# Designing a nanobody against the helix and strand of a BON domain

A surface rich in lysine poses an awkward chemical problem: each side chain ends in a charge that water already solvates well, yet has a greasy stem that can be buried. This site, on a BON domain-containing protein from a Bryobacteraceae bacterium, placed a lysine-rich helix beside a strand with exposed backbone groups.

Target sequence: MRSLTVLLLGAALSTGVAAQSSDDGRITDEVRRRLAGDPDVKCGACEVDTVNGIVTIRGTVDKEKFRAKAEKLAKKVKGVKGITNELKVKNPL

Starting nanobody: QVQLVESGGGLAKPGGSLRLSCVATGTISSNNIMGWYRQAPGKDRELVAEISSGGSTEYADSVKGRFTISRDDAKNAVYLQMSDLKSEDTAVYYCNISSPELIRGTPVTHFYWGQGTRVTVSS

The two are predicted to dock like this:
Amino acid sequence: MRSLTVLLLGAALSTGVAAQSSDDGRITDEVRRRLAGDPDVKCGACEVDTVNGIVTIRGTVDKEKFRAKAEKLAKKVKGVKGITNELKVKNPL
Amino acid sequence: QVQLVESGGGLAKPGGSLRLSCVATGTISSNNIMGWYRQAPGKDRELVAEISSGGSTEYADSVKGRFTISRDDAKNAVYLQMSDLKSEDTAVYYCNISSPELIRGTPVTHFYWGQGTRVTVSS
């Protein structure tokens, strides 16, 4: 099933597709780094996935304000188009 | 499709003023946050100011007392009044909207960015 791949060569490939593919991986890595390095969020074990610039974050944080902070950290990464924030608060009150 | 159009950038002298404007088209959540970010060459993009739909504001420490954010919901616009400009304010300024939405029952906050307007402060 390799046949189709060849024709890509053509023109369209160049910009959008390749950049998006590269961007999702870079976005994931940068978000993970920012979340792991933040003293409040402390999300070294958090899961981060990126699909077409939409970042999903899963894991646990200590407080709701840290859950909100994680979203702000991810927003600053170039190429992030949106966030599904699935972090849970370990101590809800 | 949400599109953001910035205007008002340009060249200013230290101590001068500029007013940035951003107008949004398309559908966004009524519970949105509008804001301005900036990026100087070789630096990370940083928050300058943001304003919620309820009118709450947040400013970077470096611009407090010099910049004022405001919004006009009738025009879907956000403004940044920049006063007492300094050389360190030189950057590309980006309009931003955070729009919380439900996509097939899943909450997703979408971020919309303008293409940027350049501000240069130099003697």

Numbering is sequential along each chain, rather than by an antibody scheme. All structures and binding outcomes here were computed, and none was measured.

At the start, binder Y37, N96, S98 and W113 surrounded K75 on the target helix, while D44 and E58 formed salt bridges with target R34 and K72. In CDR3, binder T109 and F111 made backbone hydrogen bonds to target I83 and K81. A script chose the mutations, and each design was compared with the parent sequence, meaning the best one so far.

## Between K75 and the target strand

The first design, S98Y, replaced a CDR3 serine that hydrogen-bonded to target K75. The prediction was much looser binding. No reliable bound structure emerged, possibly because the ring could not fit among the groups around the lysine.

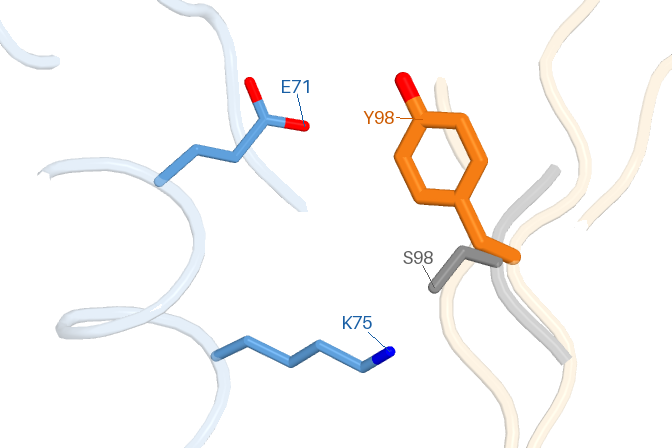
S98Y overlaid on the parent's pose near target E71 and K75, with the old side chain gray, the new one orange and target residues blue. Only one of the repeated predictions is pictured each time, with dashes for its possible hydrogen bonds; the text counts only contacts that most of the models share.

F111I changed a CDR3 ring that lay against target K75 and the stretch from V80 to I83. Predicted binding was enhanced, and this became the parent sequence. Isoleucine kept the backbone bond and the packing on K75, K81 and I83. Binder W113 left K75, but D44 and E50 gained salt bridges to target K76 and K72, so a smaller side chain may have let the nanobody settle differently.

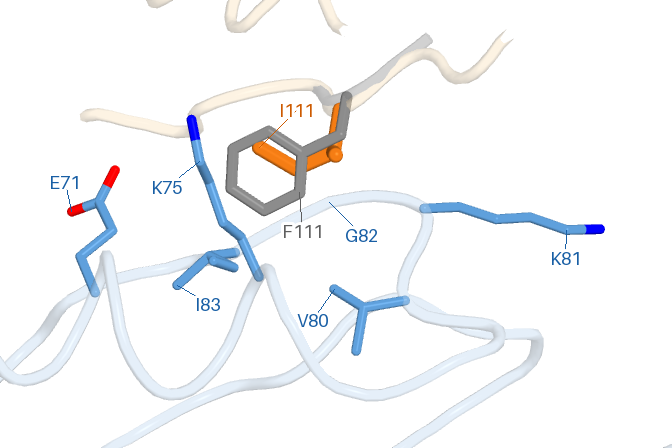
F111I with target E71, K75 and V80 to I83.

V108H altered a CDR3 valine that only grazed target I83 and T84. Carrying it, the nanobody was predicted to be a far weaker binder. Histidine packed on G82 and I83 and hydrogen-bonded to T84 and the I83 backbone, but binder Y37 lost its hydrogen bond to K75 and D44 its bridge to K76. The local gains perhaps came at the expense of the fit on the helix.

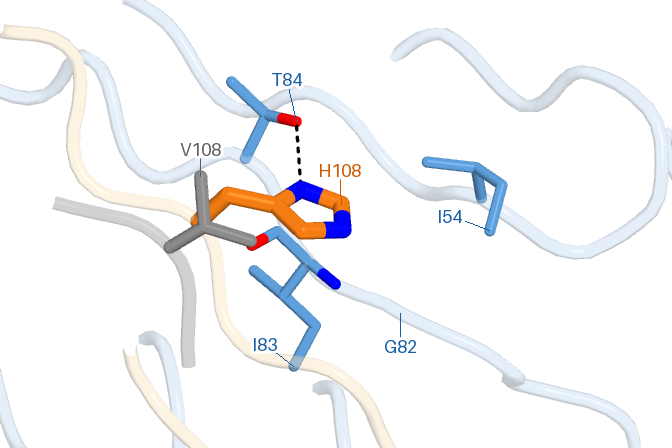
V108H with target I54, G82, I83 and T84.

N96D put a charge on a CDR3 residue that hydrogen-bonded to target K75. Incorporating it sharply reduced predicted affinity. A salt bridge to K75 formed and binder W113 returned to that lysine, but the D44 bridge to K76 and the I111 packing on K81 disappeared. The short carboxylate may have been poorly placed to repay the cost of shedding water.

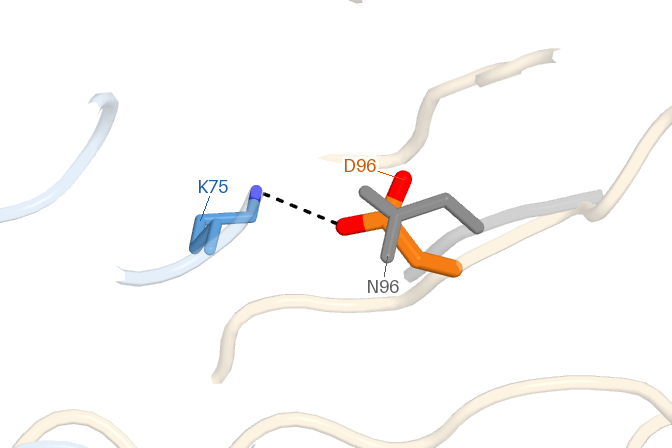
N96D with target K75.

## The CDR3 stretch and its partners

V108I/H110F/I111A changed two binder residues that brushed the target's K81 to T84 stretch, plus the isoleucine resting on K75, K81 and I83. The model gave tighter binding, and all three were carried forward. I108 packed on target G82, F110 reached I54, and A111 kept the backbone bond, while binder T109 gained packing on E71. Hydrophobic cover around I54 plausibly helped, though no single mutation could be credited.

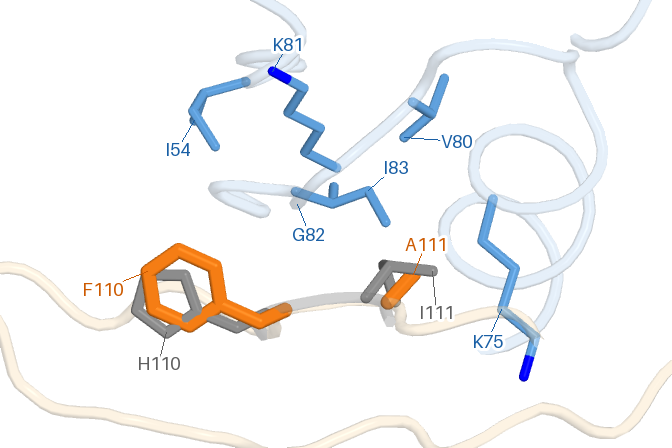
I111A and H110F with target I54, K75 and V80 to I83.

S98D returned to the serine that hydrogen-bonded to target K75. Computed binding was enhanced, making this the new parent sequence. Aspartate packed against K75 and formed a salt bridge, although binder T109 lost its packing on E71. A compact acid probably supplied the complementary charge without the crowding suspected for tyrosine.

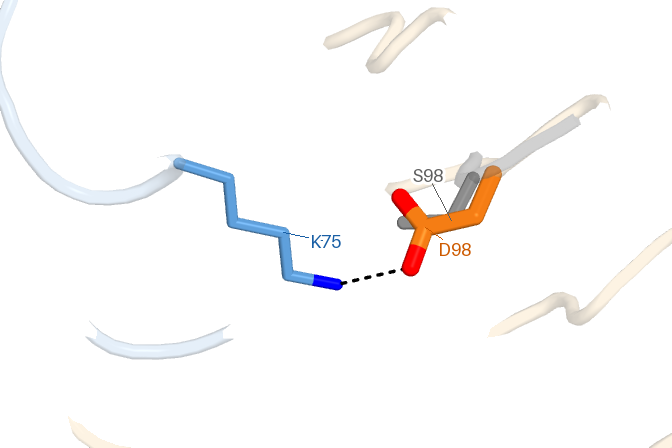
S98D with target K75.

T109V removed the binder hydroxyl that hydrogen-bonded to target E71, at a residue whose backbone paired with I83. The mutant was predicted to bind about as well as the parent sequence, which stayed in place. Valine retained only the backbone bond, suggesting that the link to E71 was worth little.

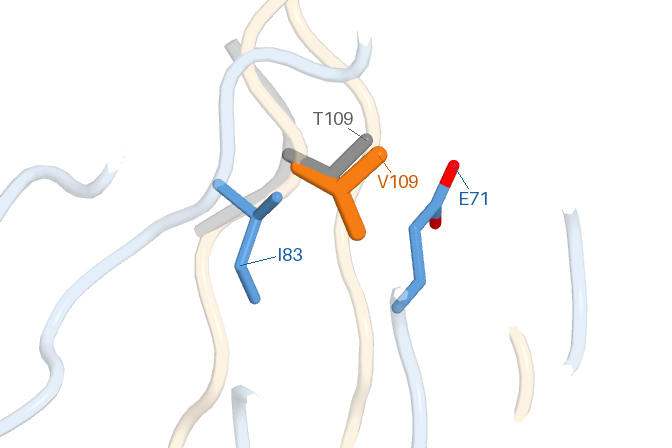
T109V with target E71 and I83.

D98W/I108T/T109H replaced the acid paired with target K75, the isoleucine now covering I54 and G82, and the threonine bonded to E71 and I83. Incorporating them greatly reduced predicted affinity. The complex could not be modelled with confidence. Tryptophan at 98 was a suspect, given the tyrosine result, but the three effects could not be separated.

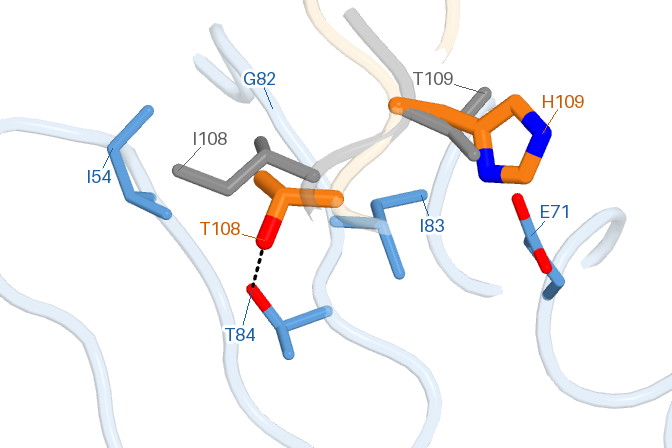
T109H and I108T with target I54, E71 and G82 to T84.

F110D exchanged the binder ring on target I54 for an acid. Binding was computed to be far looser. Again there was no dependable pose. A carboxylate was presumably a poor substitute against a hydrocarbon side chain, even with target K81 nearby.

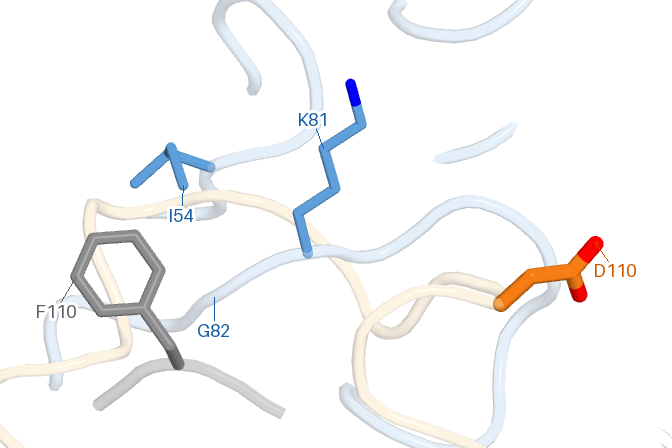
F110D overlaid on the parent's pose, with target I54, K81 and G82.

S53Y/E101G/F110I changed that same ring on I54, along with a CDR2 serine and a CDR3 glutamate that had no lasting target contact. Predicted binding was greatly diminished. Y53 and G101 stayed clear of the target, I110 merely skimmed K81 and G82, and binder A111 lost the packing it had by then acquired on K75. Isoleucine may have been too short to reach I54, although the other mutations could have disturbed the loops.

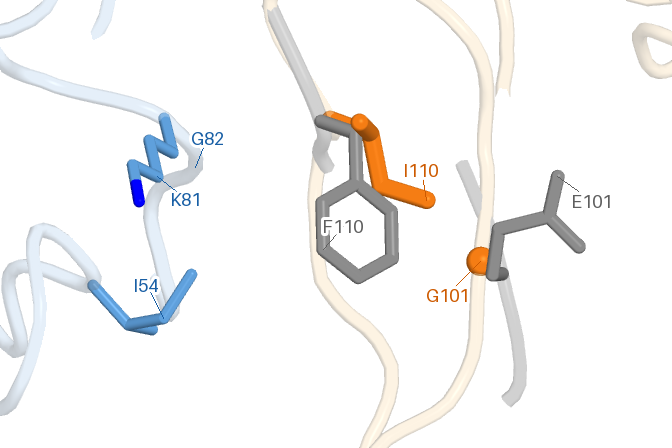
F110I and E101G with target I54, K81 and G82.

## The residues around K75

D98Y replaced the binder aspartate that packed and paired with target K75. The mutant was expected to be a much weaker binder than the parent sequence. As with S98Y, the model found no convincing placement. Tyrosine had now fared poorly in two backgrounds, supporting the idea of limited room, and here it also removed a salt bridge.

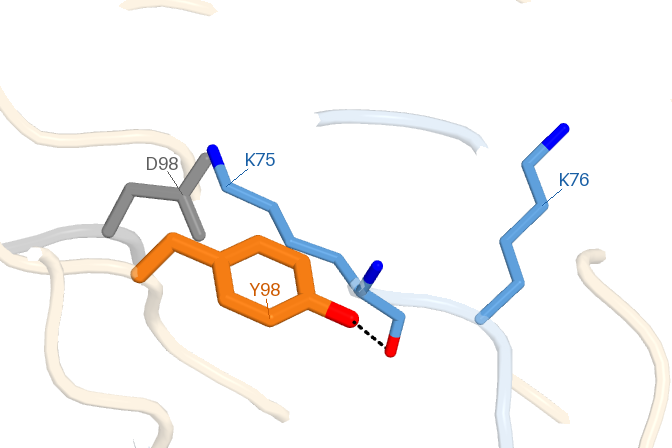
D98Y with target K75 and K76.

N96E revisited the binder asparagine hydrogen-bonded to target K75. Incorporating it left predicted affinity essentially unaltered, and it was not kept. Glutamate packed on K75 and formed a salt bridge. Its extra length may have placed the charge more comfortably than aspartate did, but the parent sequence had also changed since N96D. Neither acid improved on the amide.

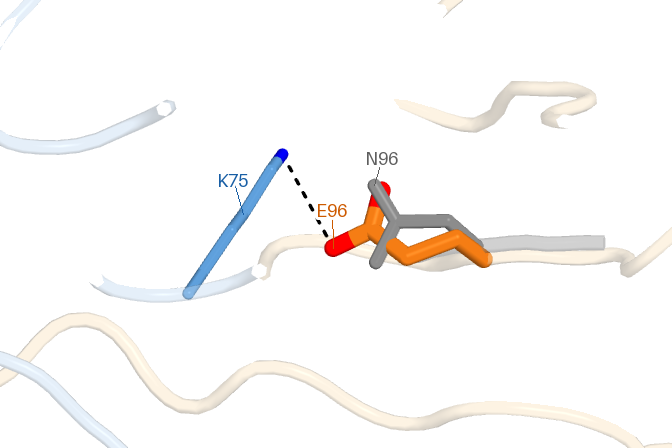
N96E with target K75.

## The strand flank and the helix face

P107R/T109Q/F110W changed a CDR3 proline at the fringe of target I83 and T84, the threonine bonded to E71 and I83, and the ring on I54. Modelled binding held steady, so the parent sequence remained. R107 stayed peripheral, and Q109 kept only the backbone bond. W110 covered I54, K81 and G82, while binder I108 lost I54. Another aromatic thus seemed acceptable at 110, at least in this combination.

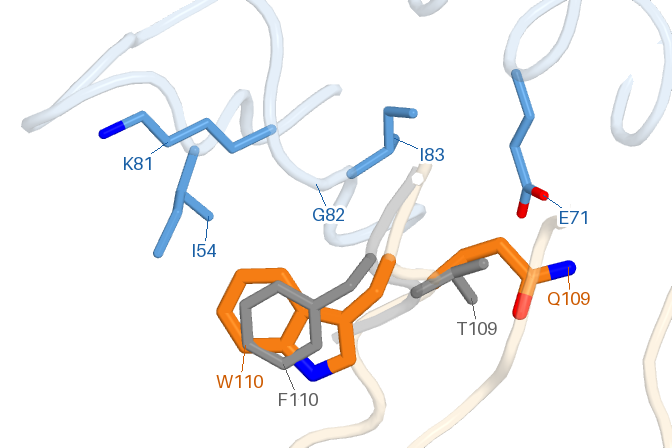
T109Q and F110W with target I54, E71 and K81 to I83.

F110R put a long cation in place of the binder ring on target I54. Predicted binding was diminished. Arginine made only glancing contact with I54, K81 and G82, and binder A111 came off K75. As with aspartate and isoleucine, the likely problem was the loss of a broad nonpolar face against I54.

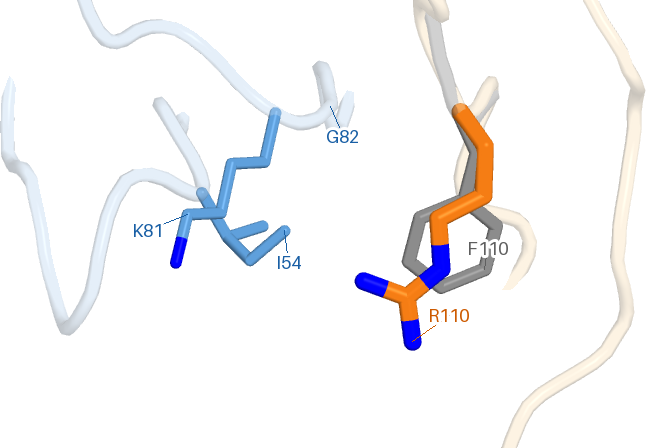
F110R with target I54, K81 and G82.

E58G removed a CDR2 glutamate that had originally bridged to target K72 but now hardly reached it. The mutant was predicted to bind no differently and was not adopted. Glycine made no persistent contact, probably at little cost because binder E50 already paired with K72.

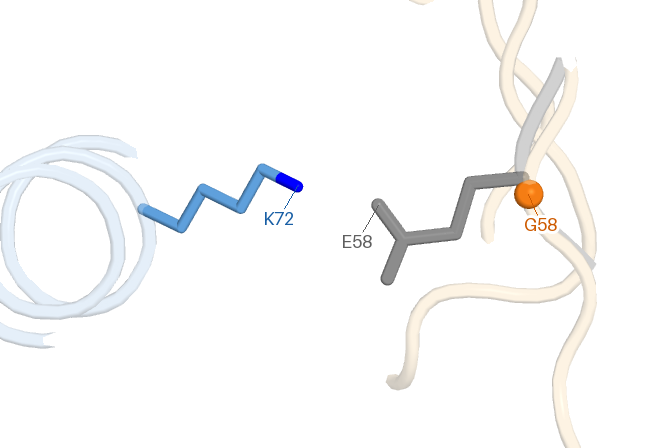
E58G with target K72.

A111K lengthened the binder alanine that rested on target K75 and shared a backbone bond with K81. Incorporating it reduced predicted affinity. Lysine kept that bond, packed on E71, K75, K81 and I83, and formed a salt bridge with E71. However, binder D98 lost its packing on K75 and T109 its hydrogen bond to E71. Added bulk and positive charge beside K75 may have outweighed the new contacts.

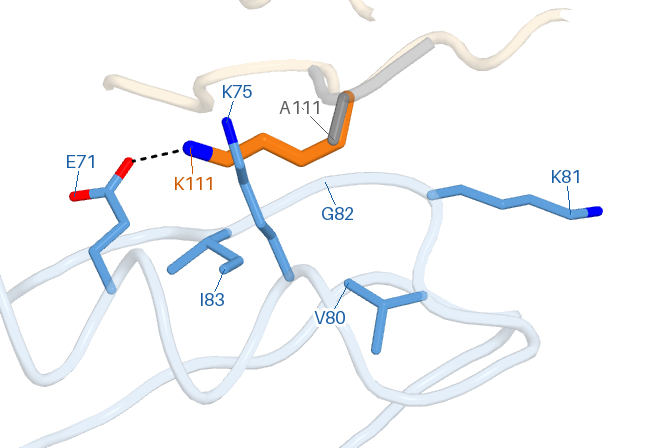
A111K with target E71, K75 and V80 to I83.

## The whole interface

The best design carried S98D/V108I/H110F/F111A relative to the start. It was predicted to bind far better than the starting nanobody, with a confidently modelled interface.

Final sequence: QVQLVESGGGLAKPGGSLRLSCVATGTISSNNIMGWYRQAPGKDRELVAEISSGGSTEYADSVKGRFTISRDDAKNAVYLQMSDLKSEDTAVYYCNIDSPELIRGTPITFAYWGQGTRVTVSS

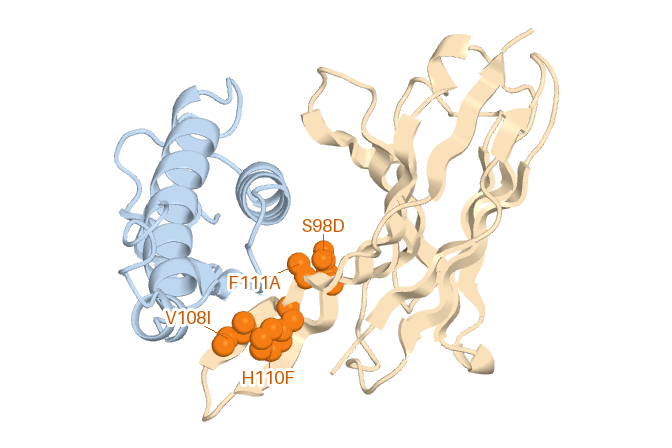
The final complex, with the target pale blue, the binder pale orange and side chains that differ from the start shown as orange spheres.

Against this target, the predictions favored surrounding K75 with a compact acid at binder position 98, an amide at 96 (glutamate was tolerated), and the framework aromatics Y37 and W113. Binder D44 and E50 supplied further charge pairing, with target R34 and K76 and with K72 respectively.

Along the strand, they favored backbone hydrogen bonds from binder 109 and 111 to target I83 and K81, an aromatic at 110 over I54, an aliphatic residue at 108 and a small nonpolar one at 111. The side chains at 58 and 109 appeared to matter little. The substitutions to avoid were large rings at 98, aspartate at 96, histidine at 108, charges at 110 and lysine at 111, even where they offered a new hydrogen bond or salt bridge.